Biochemist: The target is the cytoplasmic domain-containing cation efflux protein from Bacillota, or possibly one domain of it: MDPIITDDEEVNRLKKMTEEIVTNIDQRFTIHDFRIVKGETHTNLIFDVVVPAELDVPATKLIHRIEKAIKAEDPNYYPVITVDKNYVSTCINETI

The starting nanobody, numbered sequentially along its chain, is: QVQLVESGGGLVQPGGSLRLSCAASGFTFDDSVMAWFRQAPGKEREGVSWLDLEIGLTTYVDSVKDRFTISRHNANNTVYLQMNMLKPEDTAIYYCAADVNLRNPYNEKLYNYWGQGTQVTVSS

The predicted pose of the binder on its target:
């Protein structure tokens, strides 16, 4: 008897898929606040992508790139993406 | 008929500079990632730098950060690698490569097109 996939397992699978898509673009990108909304014919994937502020990445182009990759996995996935810039310094504070 | 033609390699002393060029044709340049890879004698080929032309992102391996700069020509399909403060360990054949599928540009096995390579030798 095979286990039945729960809604939490599906959300975690889709989150992991989305994280992989985003990190294959650049390992410094992260996602936050990932959730799904399932409809009759499609599933919305709602999340934020956090980009280090020092990177000059046009948000519209990044969103389009991620949308294409998600659609390639399943055309019934509809991403809703917000790009956030991380302005908090990530500089390594070297102590002697 | 895709072509990637590297040029600009040569012999240079440690601390010196070289600029490599890669002229690309036969594919949609602005929808690709252009990358430089290198292979030193007796070593596996490794990625050096990437220019994601779709989103305008540049990436470098740690060993060349702040010494190498990848860029593009404003008006044609040419990518450059400016190499400053060259060290003997930078000696290698440098290859220009193009990824047009954009699945994982850090996986060299997924690159569609490769140039013939240009030799860079850093020696006293």
């Amino acid at each position: 008897m095979d286990p039945i996939i729960t809604d939490d397992e599906e959300v975690n699978r889709l989150k992991k898929m989305t994280e992989e898509i985003v990190t294959n673009i650049d390992q410094r990108f992260t996602i936050h606040d990932f959730r799904i909304v399932k409809g009759e014919t499609h599933t919305n994937l709602i999340f934020d992508v956090v980009v280090p502020a020092e990177l000059d990445v046009p948000a519209t182009k990044l969103i389009h790139r991620i949308e294409k990759a998600i659609k390639a996995e399943d055309p019934n996935y509809y991403p809703v993406i917000t790009v956030d810039k991380n302005y908090v310094s990530t500089c390594i504070n070297e102590t002697i | 008929q895709v072509q990637l033609v590297e040029s600009g390699g040569g012999l240079v002393q440690p601390g010196g500079s070289l600029r490599l060029s890669c002229a690309a044709s036969g594919f949609t340049f602005d929808d690709s990632v252009m990358a430089w890879f290198r292979q030193a004698p007796g070593k596996e080929r490794e990625g050096v730098s990437w220019l994601d032309l779709e989103i305008g992102l540049t990436t470098y391996v740690d060993s060349v950060k702040d010494r190498f700069t990848i860029s593009r020509h404003n008006a044609n399909n040419t990518v450059y690698l400016q190499m400053n403060m060259l060290k003997p360990e930078d000696t290698a054949i440098y290859y220009c490569a193009a990824d047009v599928n954009l699945r994982n540009p850090y996986n060299e096995k997924l690159y569609n097109y490769w140039g013939q390579g240009t030799q860079v030798t850093v020696s006293s």

Where do they meet?

Structural biologist: On a largely helical target surface around Asn24, Lys61, Arg65 and Lys68, bordered by loop residues Leu55 and Val57. The nanobody reaches it with CDR2 and CDR3. Every structure here, and every gain, loss or tie, is computed rather than measured.

Biochemist: The best nanobody so far is our parent sequence at each step. Its Leu102, in CDR3, rests against target Arg65. What affinity change is expected for Leu102Gly?

Structural biologist: A large decrease. No reliable complex emerges, so this arrangement may depend on leucine covering the arginine's hydrocarbon stem.

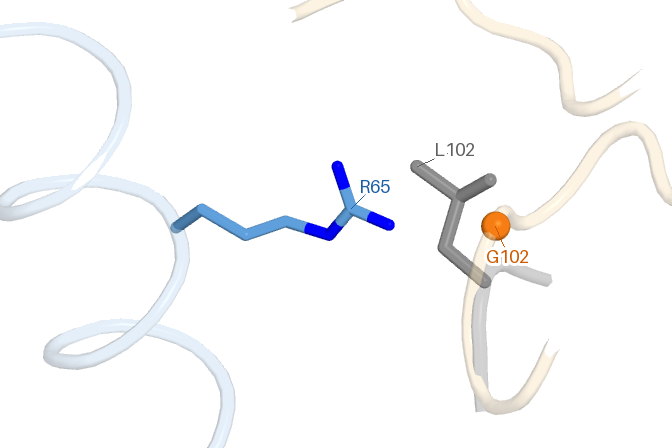
Leu102Gly beside target Arg65, with the old side chain gray, the new orange and target residues blue. The close-ups each come from a single predicted structure, whose polar contacts are dashed; only those that persist from model to model count as bonds in the text.

Biochemist: Binder Leu57, in CDR2, touches target Asp26 and Leu55, while Asn104, in CDR3, touches target Asn24. Which should bind more tightly, Leu57Val+Asn104Leu or the parent?

Structural biologist: The parent, by far. The variant's placement is uncertain, and either shortening one side chain or making the other nonpolar could be responsible.

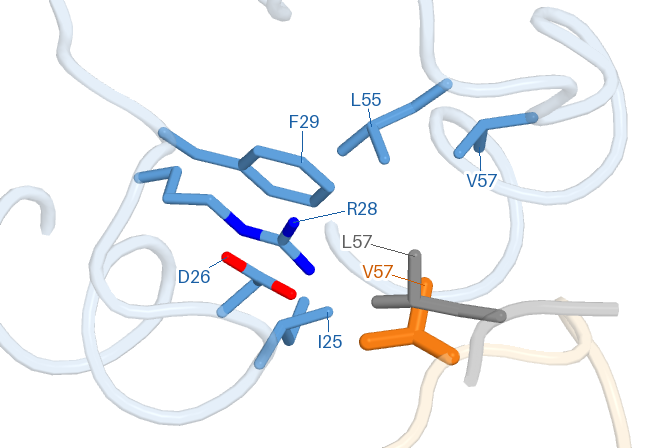
Leu57Val near target Asp26, Phe29, Leu55 and Val57.

Biochemist: Would Leu102Ala, keeping one methyl beside target Arg65, give a firmer predicted hold?

Structural biologist: No, a much weaker one. Alanine still touches Arg65 and adds a backbone hydrogen bond to it, but binder Glu54 loses its salt bridge there, and binder Tyr106 its hydrogen bond to target Ile25's backbone. The smaller side chain seems to unsettle other contacts.

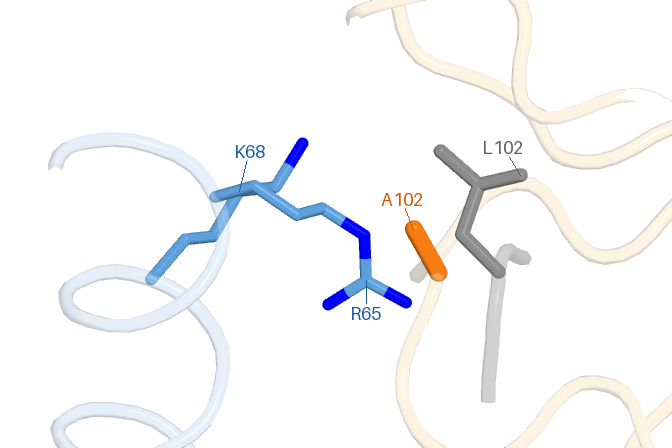
Leu102Ala with target Arg65 and Lys68.

Biochemist: Binder Asp52, in CDR2, forms a salt bridge with target Arg65, and Arg103, in CDR3, grazes target Asn24. Is Asp52Pro+Arg103Asp modelled as tighter?

Structural biologist: No, far weaker, with no dependable docking. Proline cannot keep that salt bridge, though the charge reversal at 103 may also matter.

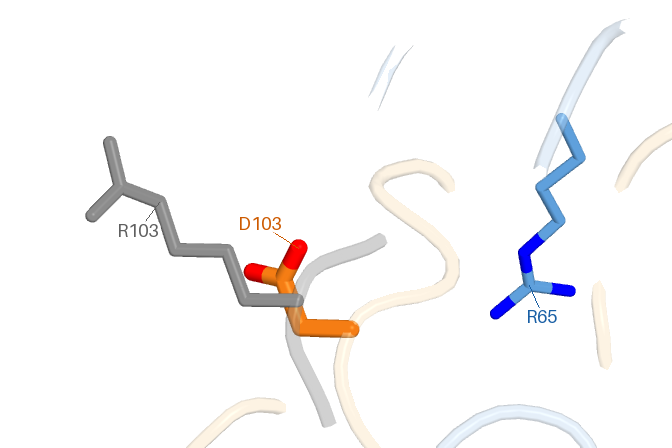
Arg103Asp, shown with target Arg65.

Biochemist: Binder Pro105 only brushes target Asn24. Does Pro105Leu strengthen predicted binding?

Structural biologist: No, it weakens it greatly. Leucine merely skims target Asn24 and Ile25, while binder Tyr106 loses its hydrogen bond and binder Ile55 leaves target Val57. Proline's rigid ring probably helps shape CDR3.

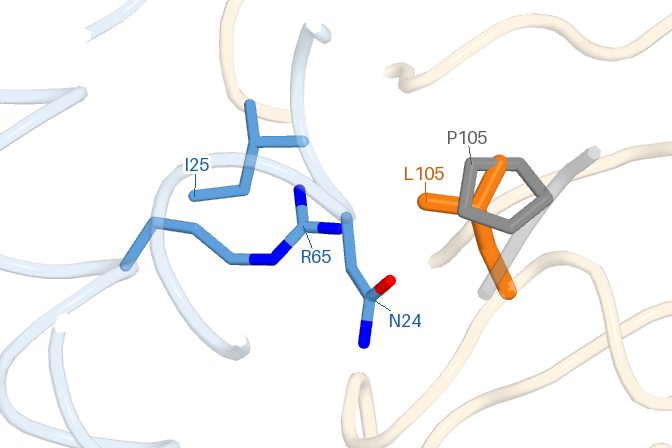
Pro105Leu near target Asn24, Ile25 and Arg65.

Biochemist: Leu57Glu+Arg103Tyr replaces the leucine against target Asp26 and Leu55, and the arginine near target Asn24. What change is expected?

Structural biologist: A steep drop, without a credible complex. Glutamate might be repelled by Asp26, but its effect cannot be separated from the tyrosine's.

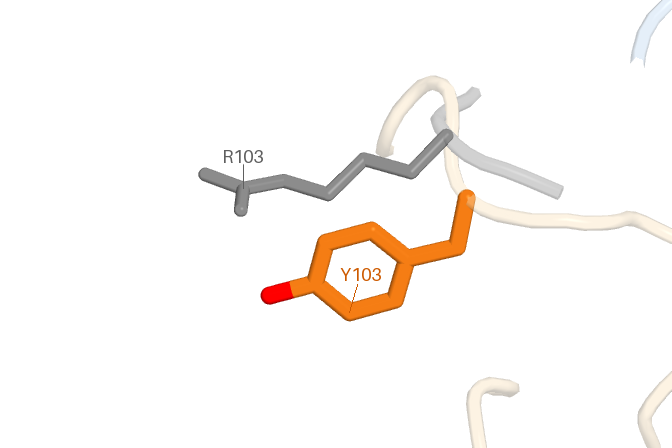
Arg103Tyr overlaid on the parent pose, with no target residue close enough to draw.

Biochemist: Binder Tyr106 lies against target Asn24 and hydrogen-bonds to target Ile25's backbone. Which does the model favor, Tyr106Leu or the parent?

Structural biologist: The parent, strongly. The variant finds no convincing position. Leucine lacks both the ring and the polar tip, and either may matter in this arrangement.

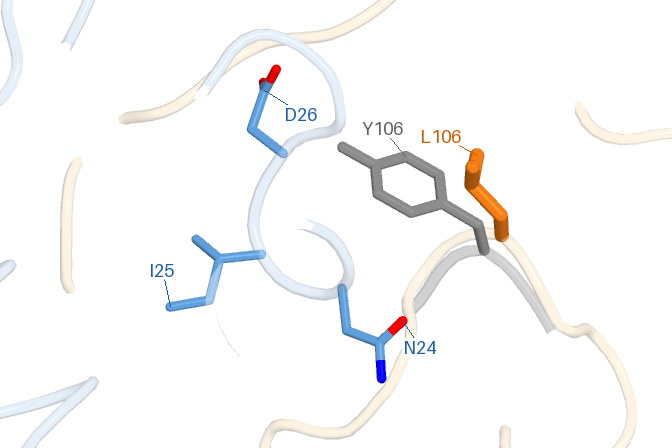
Tyr106Leu overlaid on the parent pose, by target Asn24, Ile25 and Asp26.

Biochemist: Binder Ile55, in CDR2, contacts target Val57 and Lys61. Would Ile55Leu be expected to hold more firmly?

Structural biologist: Yes, and it becomes the parent sequence. Leucine meets target Lys61 and Leu62, and binder Leu57 gains target Phe29. Branching farther from the backbone seems to suit this nonpolar patch, even though binder Glu54 loses its salt bridge to target Lys68 and Tyr106 its hydrogen bond.

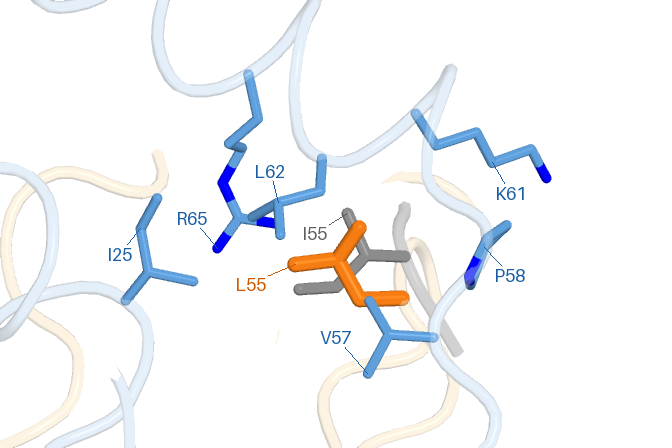
Ile55Leu among target Val57, Lys61, Leu62 and Arg65.

Biochemist: Binder Asp31, in CDR1, has no consistent partner. Is Asp31Glu predicted to bind more tightly?

Structural biologist: No, binding is essentially unchanged. Glutamate finds no steady partner either, so aspartate stays.

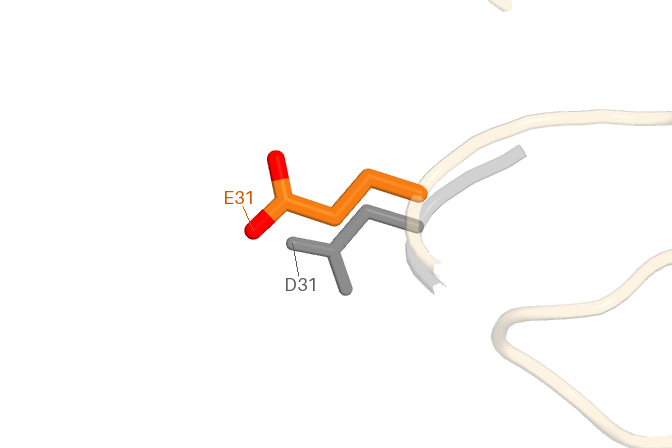
Asp31Glu, with no target residue close enough to draw.

Biochemist: Binder Asp52 pairs with target Arg65, and binder Leu55 lies against target Lys61 and Leu62. Does Asp52Trp+Leu55Tyr strengthen modelled binding?

Structural biologist: No, it is much weaker, with no trustworthy pose. Two bulky rings may crowd the site, and the aspartate's charge is gone too.

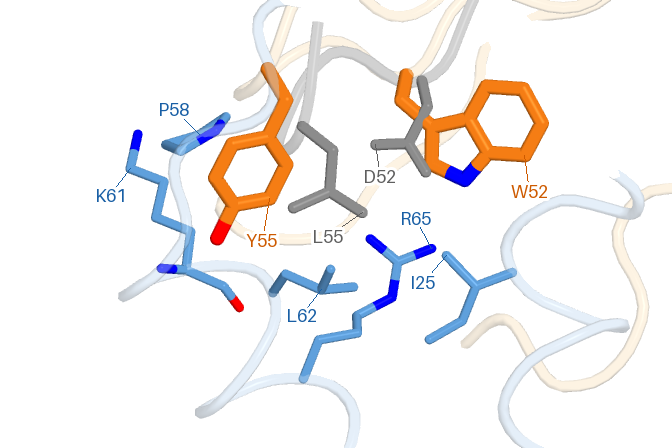
Asp52Trp+Leu55Tyr overlaid on the parent pose, near target Lys61, Leu62 and Arg65.

Biochemist: What is expected from Leu102Tyr, at the leucine against target Arg65?

Structural biologist: A decrease, though milder than the earlier ones. Tyrosine also leans against Arg65, so the contacts don't explain it.

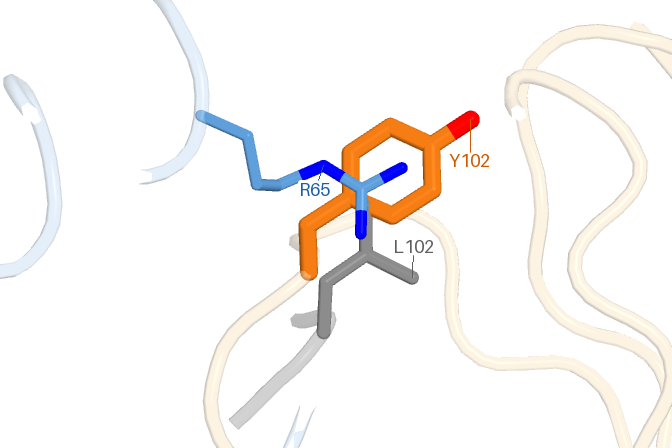
Leu102Tyr beside target Arg65.

Biochemist: Leu55Ala trims the binder side chain touching target Lys61 and Leu62. Which is computed to bind better, variant or parent?

Structural biologist: The parent, by a wide margin. Alanine touches only target Arg65, and binder Glu54 trades Arg65 for target His64 and Lys68. A methyl is probably too small to cover the leucine's patch.

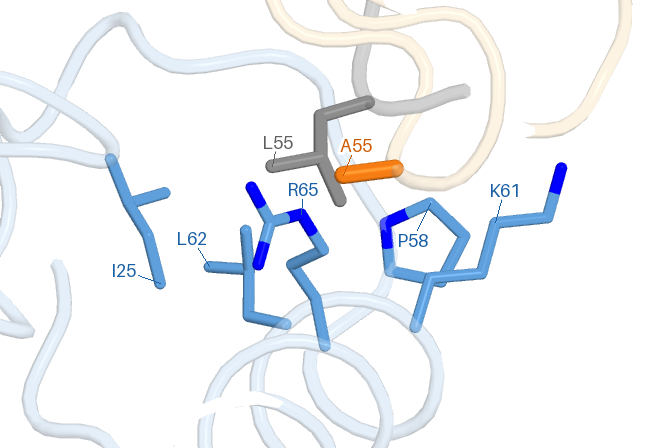
Leu55Ala near target Lys61, Leu62 and Arg65.

Biochemist: Binder Glu54 has its salt bridge to target Arg65, next to that same leucine. Would Glu54Tyr+Leu55Ile grip more firmly in the model?

Structural biologist: No, far less firmly. Tyrosine lies against target Lys61 and Arg65, and isoleucine against those and Leu62. Undoing the favorable leucine probably contributes, leaving tyrosine's own effect unknown.

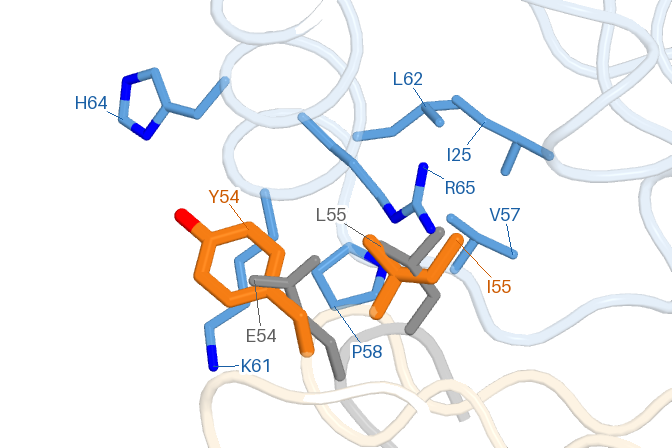
Glu54Tyr+Leu55Ile with target Lys61, Leu62, His64 and Arg65.

Biochemist: In the current parent, binder Tyr106 just skims target Thr23 through Gln27. Should Tyr106Glu bind more tightly?

Structural biologist: No, the prediction is about the same, so tyrosine stays. Glutamate touches and hydrogen-bonds to target Gln27, perhaps making up for the ring's now light contacts.

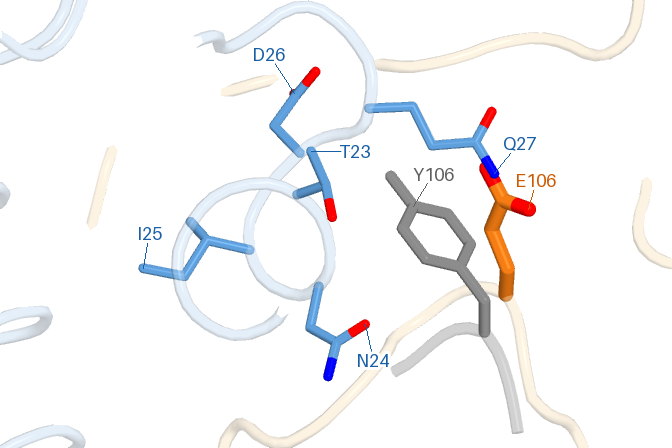
Tyr106Glu alongside target Thr23 through Gln27.

Biochemist: Does Glu54Ile, replacing a salt-bridge partner of target Arg65, strengthen predicted binding?

Structural biologist: Yes, and it joins the parent sequence. Isoleucine settles against target His64 and Arg65, and the nanobody shifts. Binder Asp31 now hydrogen-bonds to His64 and touches target Lys68, and binder Leu55 reaches target Val57. Meanwhile, binder Leu57 leaves target Asp26 and Phe29, and binder Thr58 loses a backbone hydrogen bond to target Arg28. Compact nonpolar packing and the new pose apparently outweigh the lost charge pair.

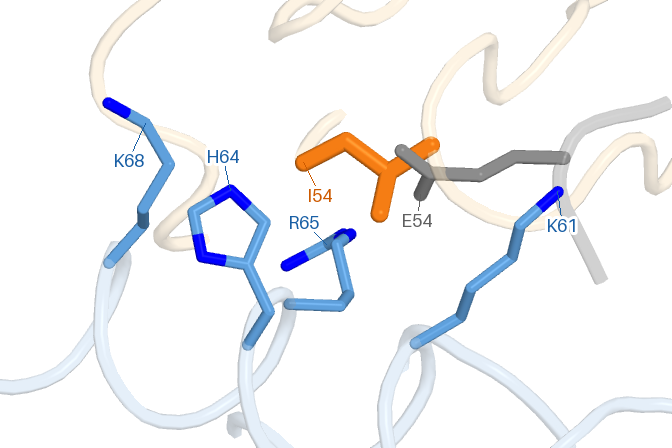
Glu54Ile among target Lys61, His64, Arg65 and Lys68.

Biochemist: Binder Leu102 now touches target Arg65, Lys68 and Ala69, with a backbone hydrogen bond to Arg65. Binder Arg103 has a salt bridge to target Glu73 and a backbone hydrogen bond to target Asn24. What is expected from Leu102Lys+Arg103Leu?

Structural biologist: A large decrease. Lysine hydrogen-bonds to target Ala72's backbone, while the new leucine takes over contacts with Arg65 and Lys68. The loop appears to slip, and binder Ile54, Asn101 and Asn104 all lose contacts. Giving up the Glu73 bridge and placing lysine near positive charges could both hurt.

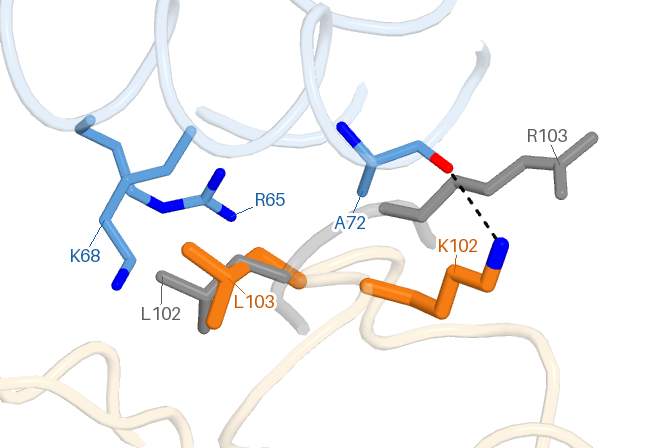
Leu102Lys+Arg103Leu near target Arg65, Lys68 and Ala72, with the parent overlaid on the new pose.

Biochemist: Binder Val33, in CDR1, grazes target Arg65, and binder Leu55 contacts target Val57, Lys61, Leu62 and Arg65. Which is predicted to be tighter, Val33Pro+Leu55Ala or the parent?

Structural biologist: The parent, by far, and the variant cannot be placed reliably. Alanine alone was already costly, so proline's share is unclear.

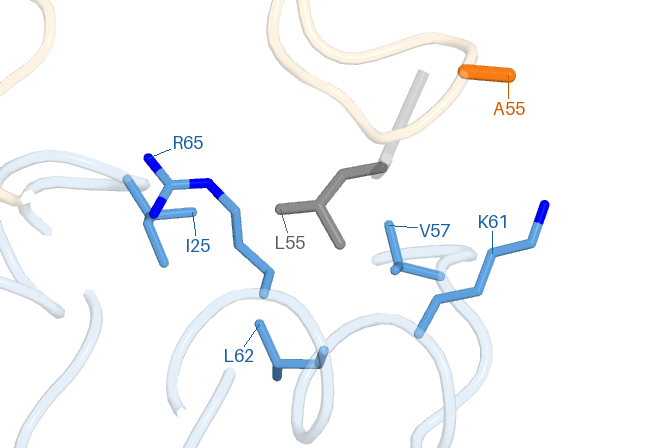
Leu55Ala overlaid on the parent pose, near target Val57, Lys61, Leu62 and Arg65.

Biochemist: Val33Ile+Leu102Gly changes that lightly touching valine and the leucine against target Arg65, Lys68 and Ala69. Would the predicted hold be firmer?

Structural biologist: Yes, and both are kept. Isoleucine still only brushes Arg65, and glycine retains the backbone hydrogen bond to it. Binder Val100 gains a backbone hydrogen bond to Lys68, Ile54 reaches Lys68, and Arg103 meets target Ala72, although binder Leu57, Arg103 and Asn104 shed some contacts. Glycine, so costly in the starting pose, may let CDR3 nestle against the helix in the shifted one, but neither replacement is isolated here.

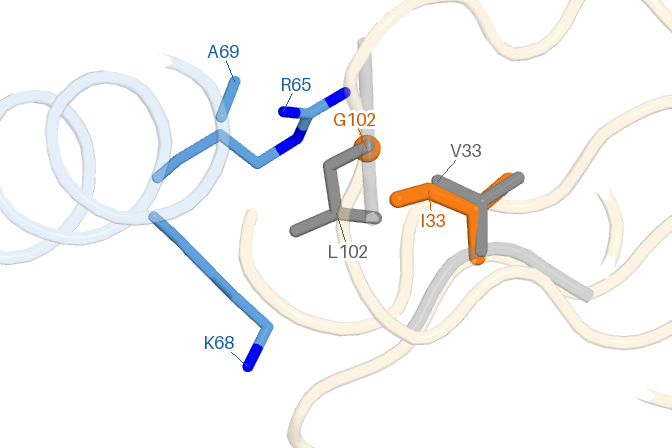
Val33Ile+Leu102Gly with target Arg65, Lys68 and Ala69.

Biochemist: Which design comes out best overall?

Structural biologist: The one carrying Val33Ile+Glu54Ile+Ile55Leu+Leu102Gly, with a confidently modelled interface and far better predicted binding than the start: QVQLVESGGGLVQPGGSLRLSCAASGFTFDDSIMAWFRQAPGKEREGVSWLDLILGLTTYVDSVKDRFTISRHNANNTVYLQMNMLKPEDTAIYYCAADVNGRNPYNEKLYNYWGQGTQVTVSS

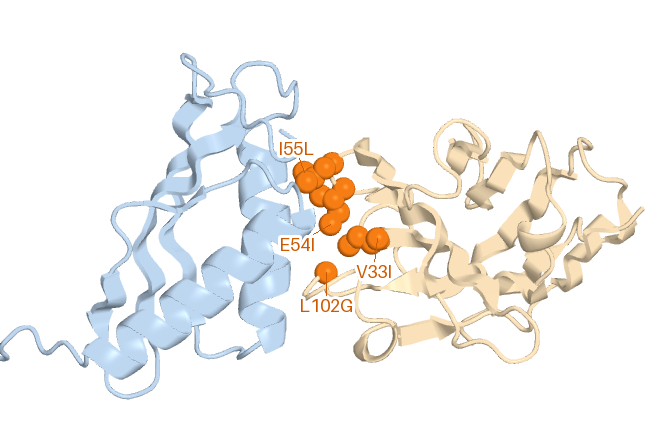
The final complex, with the target pale blue, the binder pale orange and side chains that differ from the start as orange spheres.

Biochemist: So what does this target want from a binder?

Structural biologist: The predictions favor surrounding target Arg65 with both charge and nonpolar surface. Binder Asp52 supplies the salt bridge, Ile54 covers target His64, Arg65 and Lys68, and Leu55 fits against target Val57, Lys61, Leu62 and Arg65. Binder Asp31 adds polar bonds to His64 and Lys68.

In CDR3, they favor backbone hydrogen bonds from positions 100 and 102 to target Lys68 and Arg65, a positive Arg103 opposite target Glu73, and Asn104 and Tyr106 beside target Asn24.

They disfavor shrinking binder Leu55, swapping Pro105 or Tyr106 for leucine, and putting tyrosine at 102. Replacing Asp52 or Arg103 also looks risky, though that evidence comes only from paired changes. Small residues at 102 depend on context: they fare poorly in the starting design, and glycine is favored only alongside Ile33, Ile54 and Leu55.